Interviewer: The target is a DUF4440 domain-containing protein from Bacillaceae: MTYDYQELNDLLANDFLEFGSSGNSYDKKAQLYAVSNRTTTNNSIQFTVTDFNIKLLASYVLLATYRTYRHNDSKLALRSSIWKLNEGKWQMIFHQGTPTT

The starting antibody Fv, numbered sequentially along each chain, is: VH: EVQLVESGGGLVQPGGSLRLSCAASGFTSSLYVMHWVRQAPGKGLEWVASIMPFYNYKSYADSVKGRFTISADTSKNTAYLQMNSLRAEDTAVYYCARSSIRYFLIGMEYWGQGTLVTVSS VL: DIQMTQSPSSLSASVGDRVTITCRASQSIDGLFAWYQQKPGKAPKLLIYSASYLQSGVPSRFSGSRSGTDFTLTISSLQPEDFATYYCQQGSVTSDNPYTFGQGTKVEIK

Predicted complex (target, then binder):
């Protein structure tokens, strides 16, 4: 089983926002819906991460930046995520991938 | 029930190689970090290597760079530590540990019981 | 590299005492910090994560706090089962030594 609905539900903040490469935005409900629909189809997505860096933006608020290579289709992207500590849980409040090719 | 089981430790001569395995069971998520942490007899904990398998993202302590390679097989829920060019100072109990990305990679919540590696002539 | 200076290296205390162990990071790590307990012959056990949050199943006499780069583990009333070595750990997930343990504090029952 590649995805855990409950783990993703805990990982994403309630106000989570993602800007997709197609120009669409997605919220937490959209991400949870996508994971639920993929539980019967195990599509193994393989990434390699490079240039990983953390910037402390404020107390308990982090910016993560990195580069991904998606082996499935050889797509390269720059990535950013903002994480916040909420009641002992680090939750993602924002994610954006920017294709470079 | 979640469980981590190390294997592959043993006695080896300096310059030799060993491959450690860490089999995980009872976990269903691909969003985790596997770690190797070692403890020489009578000494403190020393982090060795980590892998985020979903991202194929690997990190190594300076003391093992170029000699050790961490890897994972996510289909088997198993992490590996290939140890080459072993030295006497690599003698230790090797623990595998696992953290969730929700702890932002720092809370090593689960630990195996350890496997002893002895490097001596 | 981020250096973790843990103190004291050992201490002796009586059952019922308040015990305080400190760890100082050489630079800001925010709450990317954990405390572990290790008993002889056993694997370490996570006590405190994110600097101040108690791991499930850990007795409430344990607590963690952070002030800047100074981190404190407190045992409010030492029990015989608390005889162990305690380690702090930073987890700045950068590429250079992203995990560093302190040298440990051995707590001995007087």
């Amino acid at each position: 089983m590649t995805y855990d609905y409950q783990e993703l539900n805990d990982l994403l903040a309630n106000d989570f926002l993602e800007f997709g490469s197609s120009g669409n935005s997605y919220d937490k409900k959209a991400q949870l819906y996508a994971v639920s629909n993929r539980t019967t189809t195990n599509n193994s997505i393989q990434f390699t991460v490079t240039d990983f860096n953390i910037k402390l933006l404020a107390s308990y608020v982090l910016l993560a930046t990195y580069r991904t290579y998606r082996h499935n289709d050889s797509k390269l992207a720059l990535r950013s995520s903002i994480w916040k500590l909420n009641e002992g849980k680090w939750q993602m409040i924002f994610h954006q991938g920017t294709p470079t090719t | 029930e979640v469980q981590l089981v190390e294997s592959g430790g043993g006695l080896v001569q300096p310059g030799g190689s060993l491959r450690l395995s860490c089999a995980a069971s009872g976990f269903t998520s691909s969003l985790y970090v596997m770690h190797w942490v070692r403890q020489a007899p009578g000494k403190g904990l020393e982090w060795v290597a980590s892998i985020m398998p979903f991202y194929n993202y690997k990190s190594y302590a300076d003391s093992v760079k170029g000699r050790f390679t961490i890897s994972a097989d996510t289909s088997k829920n198993t992490a590996y530590l290939q140890m080459n060019s072993l030295r006497a100072e690599d003698t230790a109990v090797y623990y595998c540990a696992r953290s969730s990305i929700r702890y932002f990679l720092i809370g090593m919540e689960y630990w195996g019981q350890g496997t002893l590696v002895t490097v001596s002539s | 590299d981020i250096q973790m200076t843990q103190s004291p290296s050992s201490l002796s205390a009586s059952v019922g005492d308040r015990v305080t162990i400190t760890c100082r990071a050489s630079q800001s790590i925010d709450g990317l910090f954990a405390w572990y307990q290790q008993k002889p012959g056993k694997a370490p056990k996570l006590l405190i994560y994110s600097a101040s949050y108690l791991q499930s199943g850990v007795p409430s006499r344990f607590s963690g706090s952070r002030s800047g780069t100074d981190f404190t583990l407190t045992i409010s009333s030492l029990q015989p089962e608390d005889f162990a070595t305690y380690y702090c750990q930073q987890g700045s997930v950068t590429s250079d030594n992203p995990y560093t343990f302190g040298q440990g504090t051995k707590v001995e029952i007087k």

Designer: Every binding outcome here is computed from a predicted structure, and neither is measured.

Interviewer: What happens with heavy R102->P and light S50->T/T94->I?

Designer: Predicted affinity decreases. In a different pose, heavy P102 meets target L56 and W90 but lacks arginine's backbone hydrogen bond to W90, possibly because proline has no amide hydrogen. Light T50 also loses serine's bond to that tryptophan. The starting design remains the template, the one each change is made on.

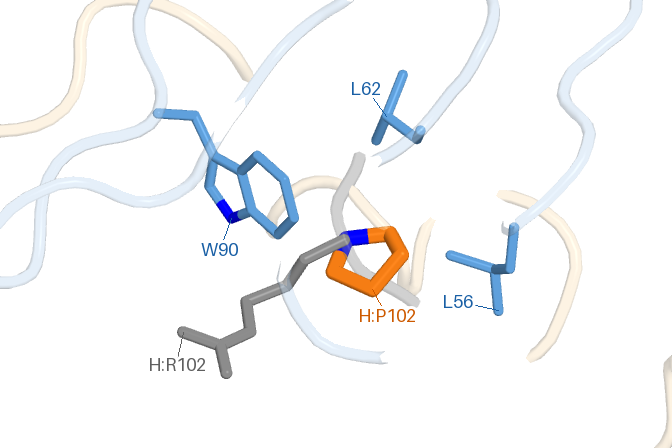
Heavy R102->P near target L56, L62 and W90, with the old binder overlaid on the new pose, the old side chain gray, the new orange and the target blue. Dashes in these pictures mark polar contacts in a single prediction; the text counts only contacts that most of the models share.

Interviewer: And heavy F54->M/N56->R/I101->T?

Designer: It scores level with the template, which stays. Heavy M54 trades target F47 for T2, and heavy T101 keeps target L11 but loses W83. Heavy R56 gains a hydrogen bond to target Q46 and rests against H71, so gains and losses may cancel.

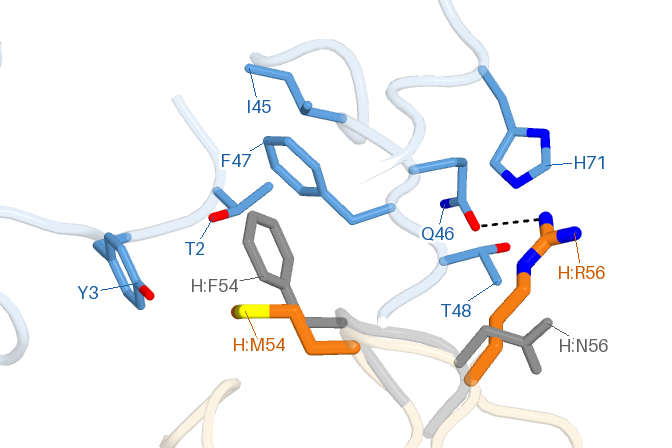
Heavy F54->M/N56->R with target T2, Q46, F47 and H71.

Interviewer: What about heavy Y57->S with light D30->R/Y53->F?

Designer: A large predicted loss, with no reliable pose to explain it. In the template, heavy Y57 covers target V49 and F52, which serine could hardly do, and light D30 hydrogen-bonds to the target Y60 backbone. Either contact may be missed.

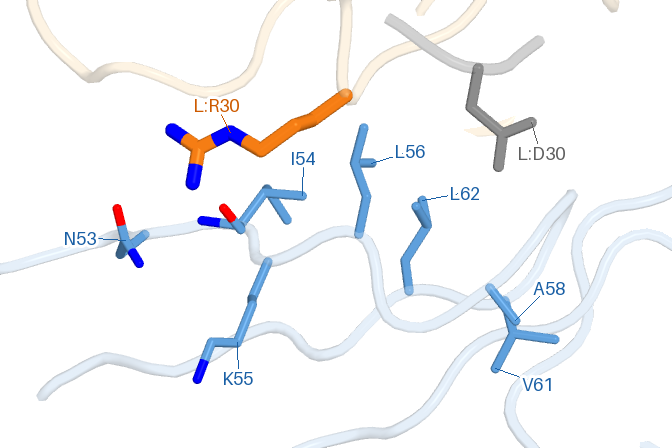
Light D30->R overlaid on the earlier pose, near target I54, K55 and L56.

Interviewer: How does heavy Y55->I/N56->Q with light S50->P fare?

Designer: It scores far below the template, and its placement is uncertain. Heavy Y55 normally lies against target F47 and pairs backbones with V49, while light S50 bonds to target W90. A branched isoleucine and a rigid proline could disturb both sites.

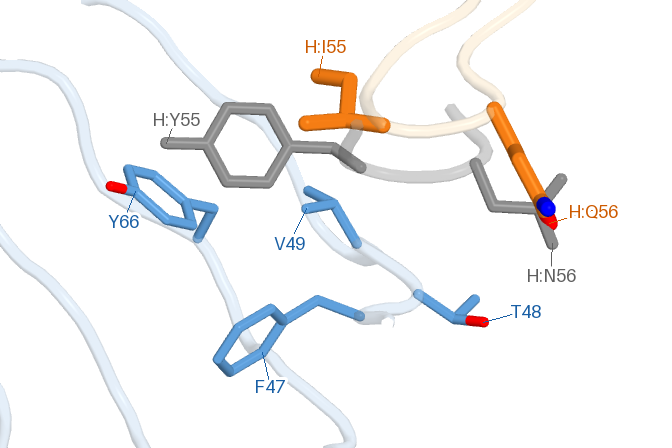
Heavy Y55->I/N56->Q with target F47, T48, V49 and Y66.

Interviewer: And heavy F104->M with light L32->V/Y53->L?

Designer: Predicted affinity decreases, and the pose changes. Heavy F104 sits among target I54, L62, W83 and W90, whereas methionine reaches only L56. Both smaller light side chains lose steady contact. This hydrophobic surface seems to prefer bulk, though the changes cannot be separated.

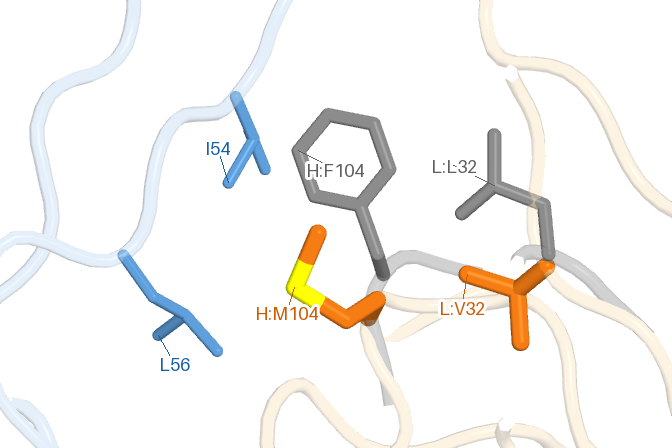
Heavy F104->M and light L32->V near target I54 and L56, with the old binder overlaid on the new pose.

Interviewer: What comes of heavy F54->H/I101->V with light Y49->Q?

Designer: Predicted affinity is essentially unchanged, so the template stays. Heavy V101 keeps isoleucine's contacts with target L11 and W83, suggesting a smaller hydrophobic group suffices. Heavy H54 only grazes target F47, while light Q49 swaps packing against target G88 for a hydrogen bond to its backbone.

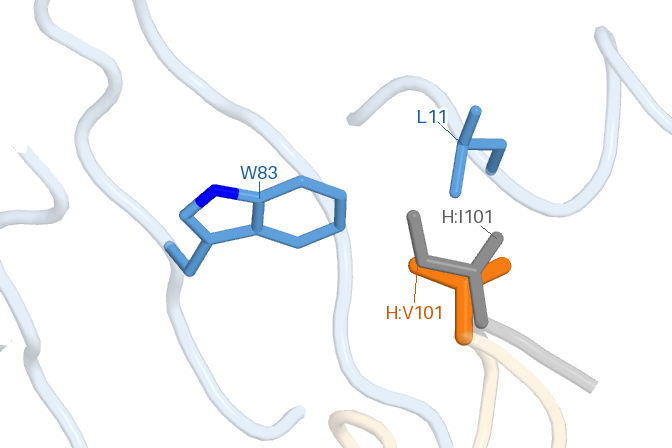
Heavy I101->V with target L11 and W83.

Interviewer: How about heavy Y55->F/R102->Q with light V93->I?

Designer: Predicted affinity increases, and this becomes the template. Heavy Q102 exchanges arginine's backbone bond with target W90 for a bond to the D10 backbone and packing against D10 and K89. A neutral amide may suit that lysine's neighbourhood better than a positive charge. Heavy F55 keeps the pairing with target V49, and light I93 settles against target F52, although heavy I101 loses its packing. No single change can take the credit.

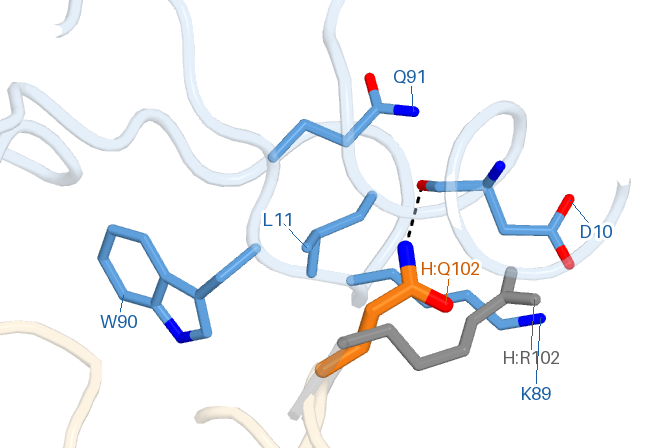
Heavy R102->Q with target D10, K89 and W90.

Interviewer: From there, what does heavy S29->A/Y103->H/I106->F do?

Designer: It brings a large predicted loss and no trustworthy pose. In the template, heavy Y103 lies against target K89, while heavy S29 and I106 only brush the target. Histidine may cover the lysine less well, or phenylalanine may crowd the interface, but both are guesses.

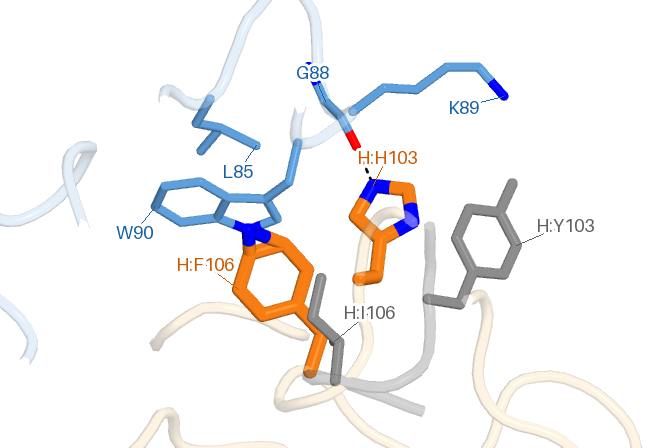
Heavy Y103->H/I106->F with target L85, K89 and W90.

Interviewer: And heavy L31->G/I106->V with light Y49->L?

Designer: That scores far below the template. Heavy L31 nestles against target Y3 and E7 and bonds to E7 through its backbone, whereas glycine merely skims Y3. Light L49 also loosens from target G88. Heavy I101 regains its packing, apparently too little to compensate.

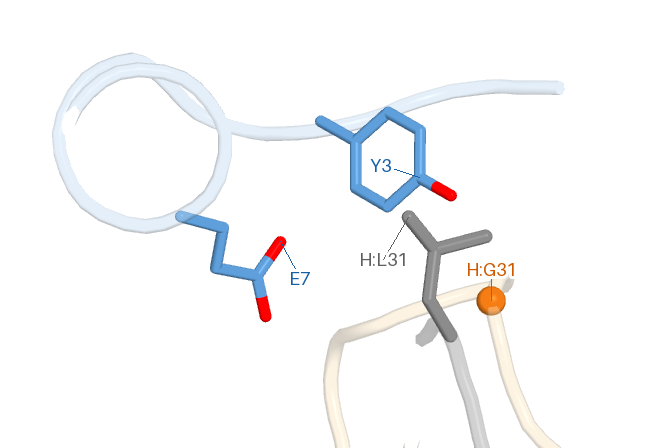
Heavy L31->G with target Y3 and E7.

Interviewer: What about heavy F54->V with light S28->I/D30->M?

Designer: Predicted affinity decreases sharply. Heavy F54 spans target M1, Y3 and F47, but valine reaches only M1. Light M30 keeps target L56 while losing S59 and Y60, hydrogen bond included. Giving up both an aromatic face and a polar anchor probably explains it.

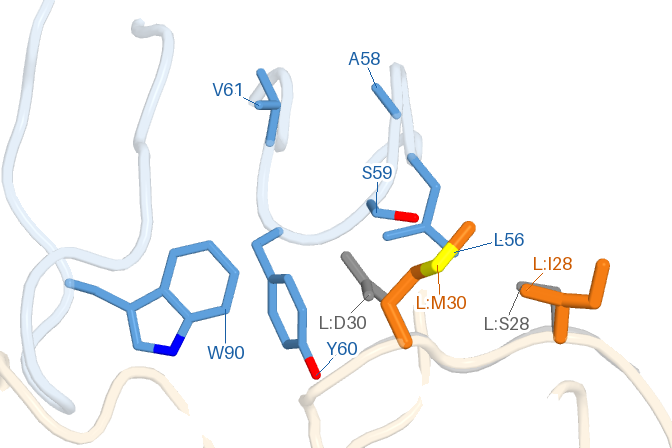
Light S28->I/D30->M with target L56, S59 and Y60.

Interviewer: And heavy P53->G with light D30->E/Y49->N?

Designer: The predicted loss is large. Light E30 keeps the charge, but its longer side chain bonds to target S59 and leaves Y60. Light N49 scarcely reaches target G88. Glycine at heavy 53 may also slacken a loop that proline holds in shape.

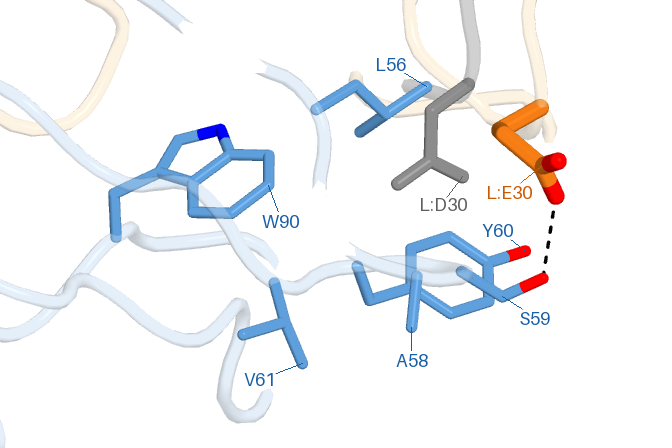
Light D30->E with target L56, S59 and Y60.

Interviewer: How does heavy S29->L/L105->I with light I29->F compare?

Designer: It scores far below the template. Heavy L105 touches target I54 and W90, but isoleucine makes no lasting contact, so where the side chain branches may matter. Nearby, heavy Q102 loses its bond to target D10, and heavy Y103 leaves target K89. New light-chain bonds to target G88 and W90 do not seem to offset this.

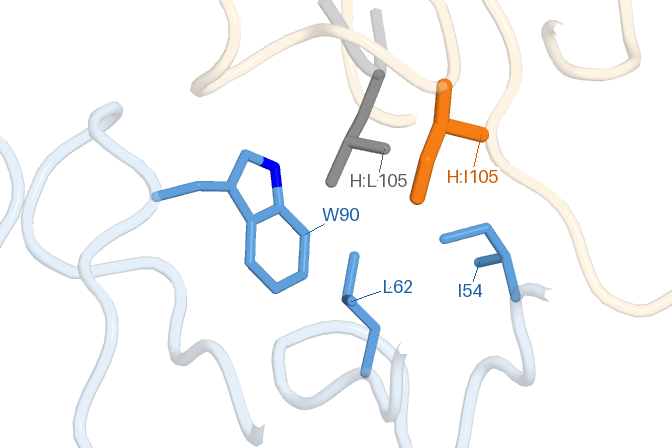
Heavy L105->I with target I54, L62 and W90.

Interviewer: What follows from heavy S29->A/I106->A with light S50->Y?

Designer: A steep predicted loss. Light S50 fits against target L85 and G88, while tyrosine finds no stable contact, perhaps for lack of room. Neither alanine engages the target. The pose shifts, and heavy F55 loses its backbone pairing with target V49.

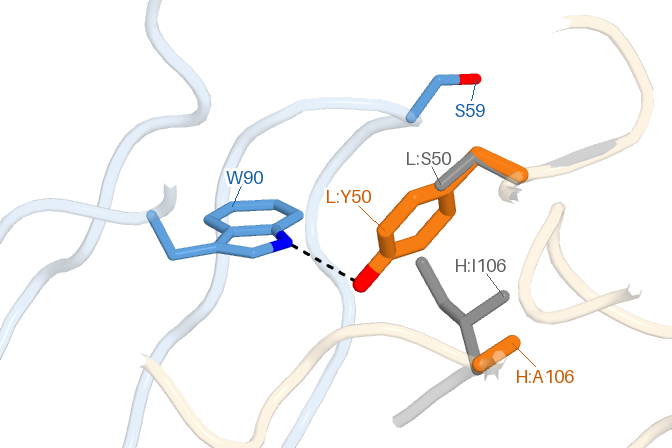
Light S50->Y and heavy I106->A near target S59 and W90, with the old binder overlaid on the new pose.

Interviewer: And heavy F55->K with light I29->W/S50->P?

Designer: Predicted affinity decreases greatly, and no dependable pose emerges. Lysine would put a charge where heavy F55 meets the hydrophobic target V49, and the light changes could distort their loops, but the cause remains uncertain.

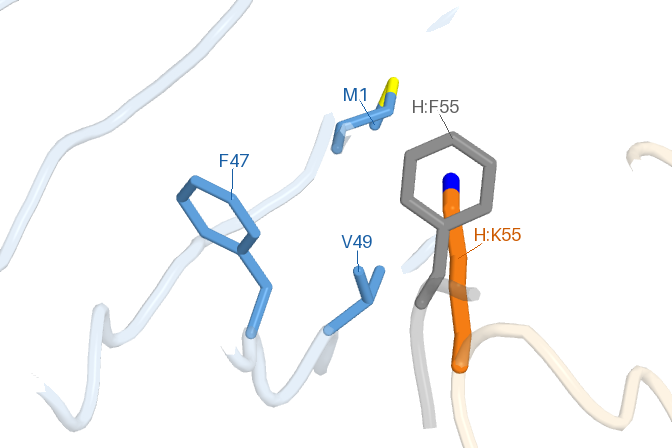
Heavy F55->K with target M1, F47 and V49.

Interviewer: What about heavy F54->W/F55->Y/N56->F?

Designer: This design scores far below the template. Heavy W54 keeps target M1 but loses Y3 and F47, and heavy F56 cannot make asparagine's hydrogen bond to target T48. Heavy Y55 preserves the contacts with target V49, so its neighbours are likelier causes.

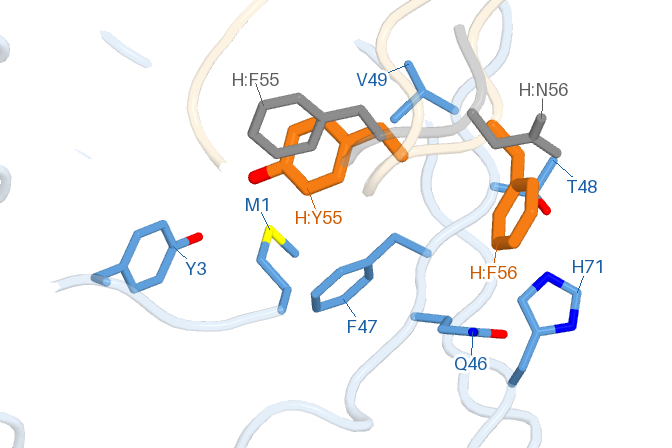
Heavy F55->Y/N56->F with target F47, T48 and V49.

Interviewer: And light D30->Y/Q55->E/T94->Q?

Designer: A predicted gain, making this the template. Light Y30 gives up the bond to the target Y60 backbone, but bonds to S59 and lies against both S59 and Y60. Methionine and glutamate both lose that Y60 packing, so keeping it may matter. Light Q94 moves from target F52, N53 and I54 to L56, and light E55 has no steady contact. The pose also shifts, bringing heavy F55 onto target F52 and heavy T28 into a bond with target E7, so the gain belongs to the whole set.

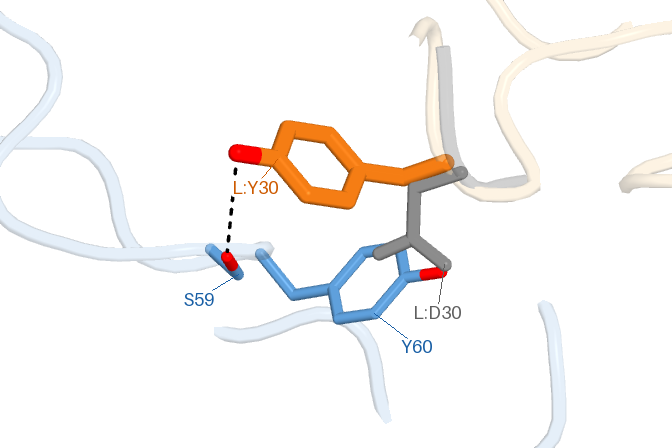
Light D30->Y near target S59 and Y60, with the old binder overlaid on the new pose.

Interviewer: What happens with heavy F54->V and light G31->P/S92->N?

Designer: Predicted affinity decreases markedly. Heavy F54 covers target M1, F47 and V49, whereas valine just grazes F47. Light P31 touches target Y60 and W90 but loses glycine's backbone bond to Y60, plausibly because proline cannot donate one. Light N92 makes no steady contact, and the pose shifts.

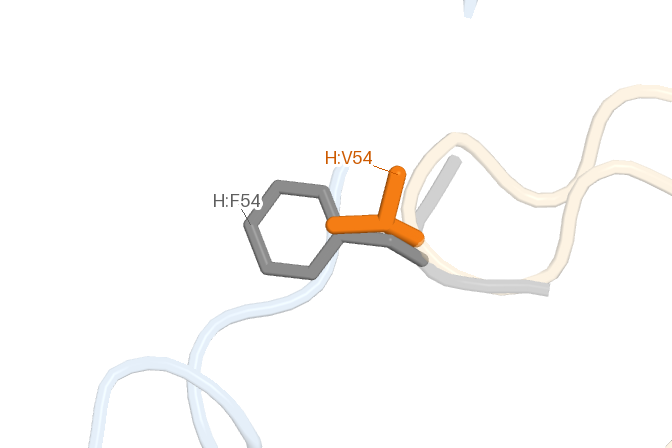
Heavy F54->V, with the old binder overlaid on the new pose.

Interviewer: Which design is best overall?

Designer: The one carrying heavy Y55->F/R102->Q and light D30->Y/Q55->E/V93->I/T94->Q. It scores far above the start, with a confidently predicted interface: VH: EVQLVESGGGLVQPGGSLRLSCAASGFTSSLYVMHWVRQAPGKGLEWVASIMPFFNYKSYADSVKGRFTISADTSKNTAYLQMNSLRAEDTAVYYCARSSIQYFLIGMEYWGQGTLVTVSS VL: DIQMTQSPSSLSASVGDRVTITCRASQSIYGLFAWYQQKPGKAPKLLIYSASYLESGVPSRFSGSRSGTDFTLTISSLQPEDFATYYCQQGSIQSDNPYTFGQGTKVEIK

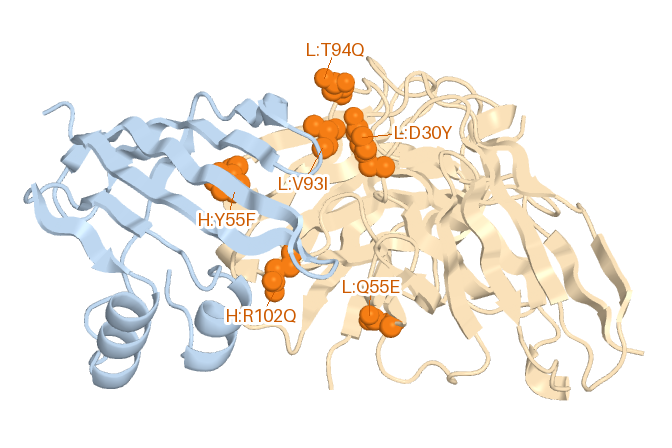
The final complex, with the target pale blue, the binder pale orange and side chains that differ from the start as orange spheres.

Interviewer: So what does this target want from a binder?

Designer: The predictions favor aromatic and hydrophobic cover along its strands and adjoining loops: heavy F54 on target F47 and V49, heavy F55 and Y57 on target F52, heavy F104 on target I54 and L62, and light I93 on target L56 and L62. Heavy 101 appears to tolerate a smaller side chain.

Around that, they favor neutral hydrogen-bonding groups: heavy Q102 to the backbones of target D10 and W90, light Y30 to target S59, light G31 to target Y60, and a small light S50 to target G88.

They disfavor valine or tryptophan at heavy 54, stripping bulk from heavy 31, 57 or 104, replacing light S50, and placing proline where the backbone bonds to the target. Since every design combines changes, each of these preferences is an inference.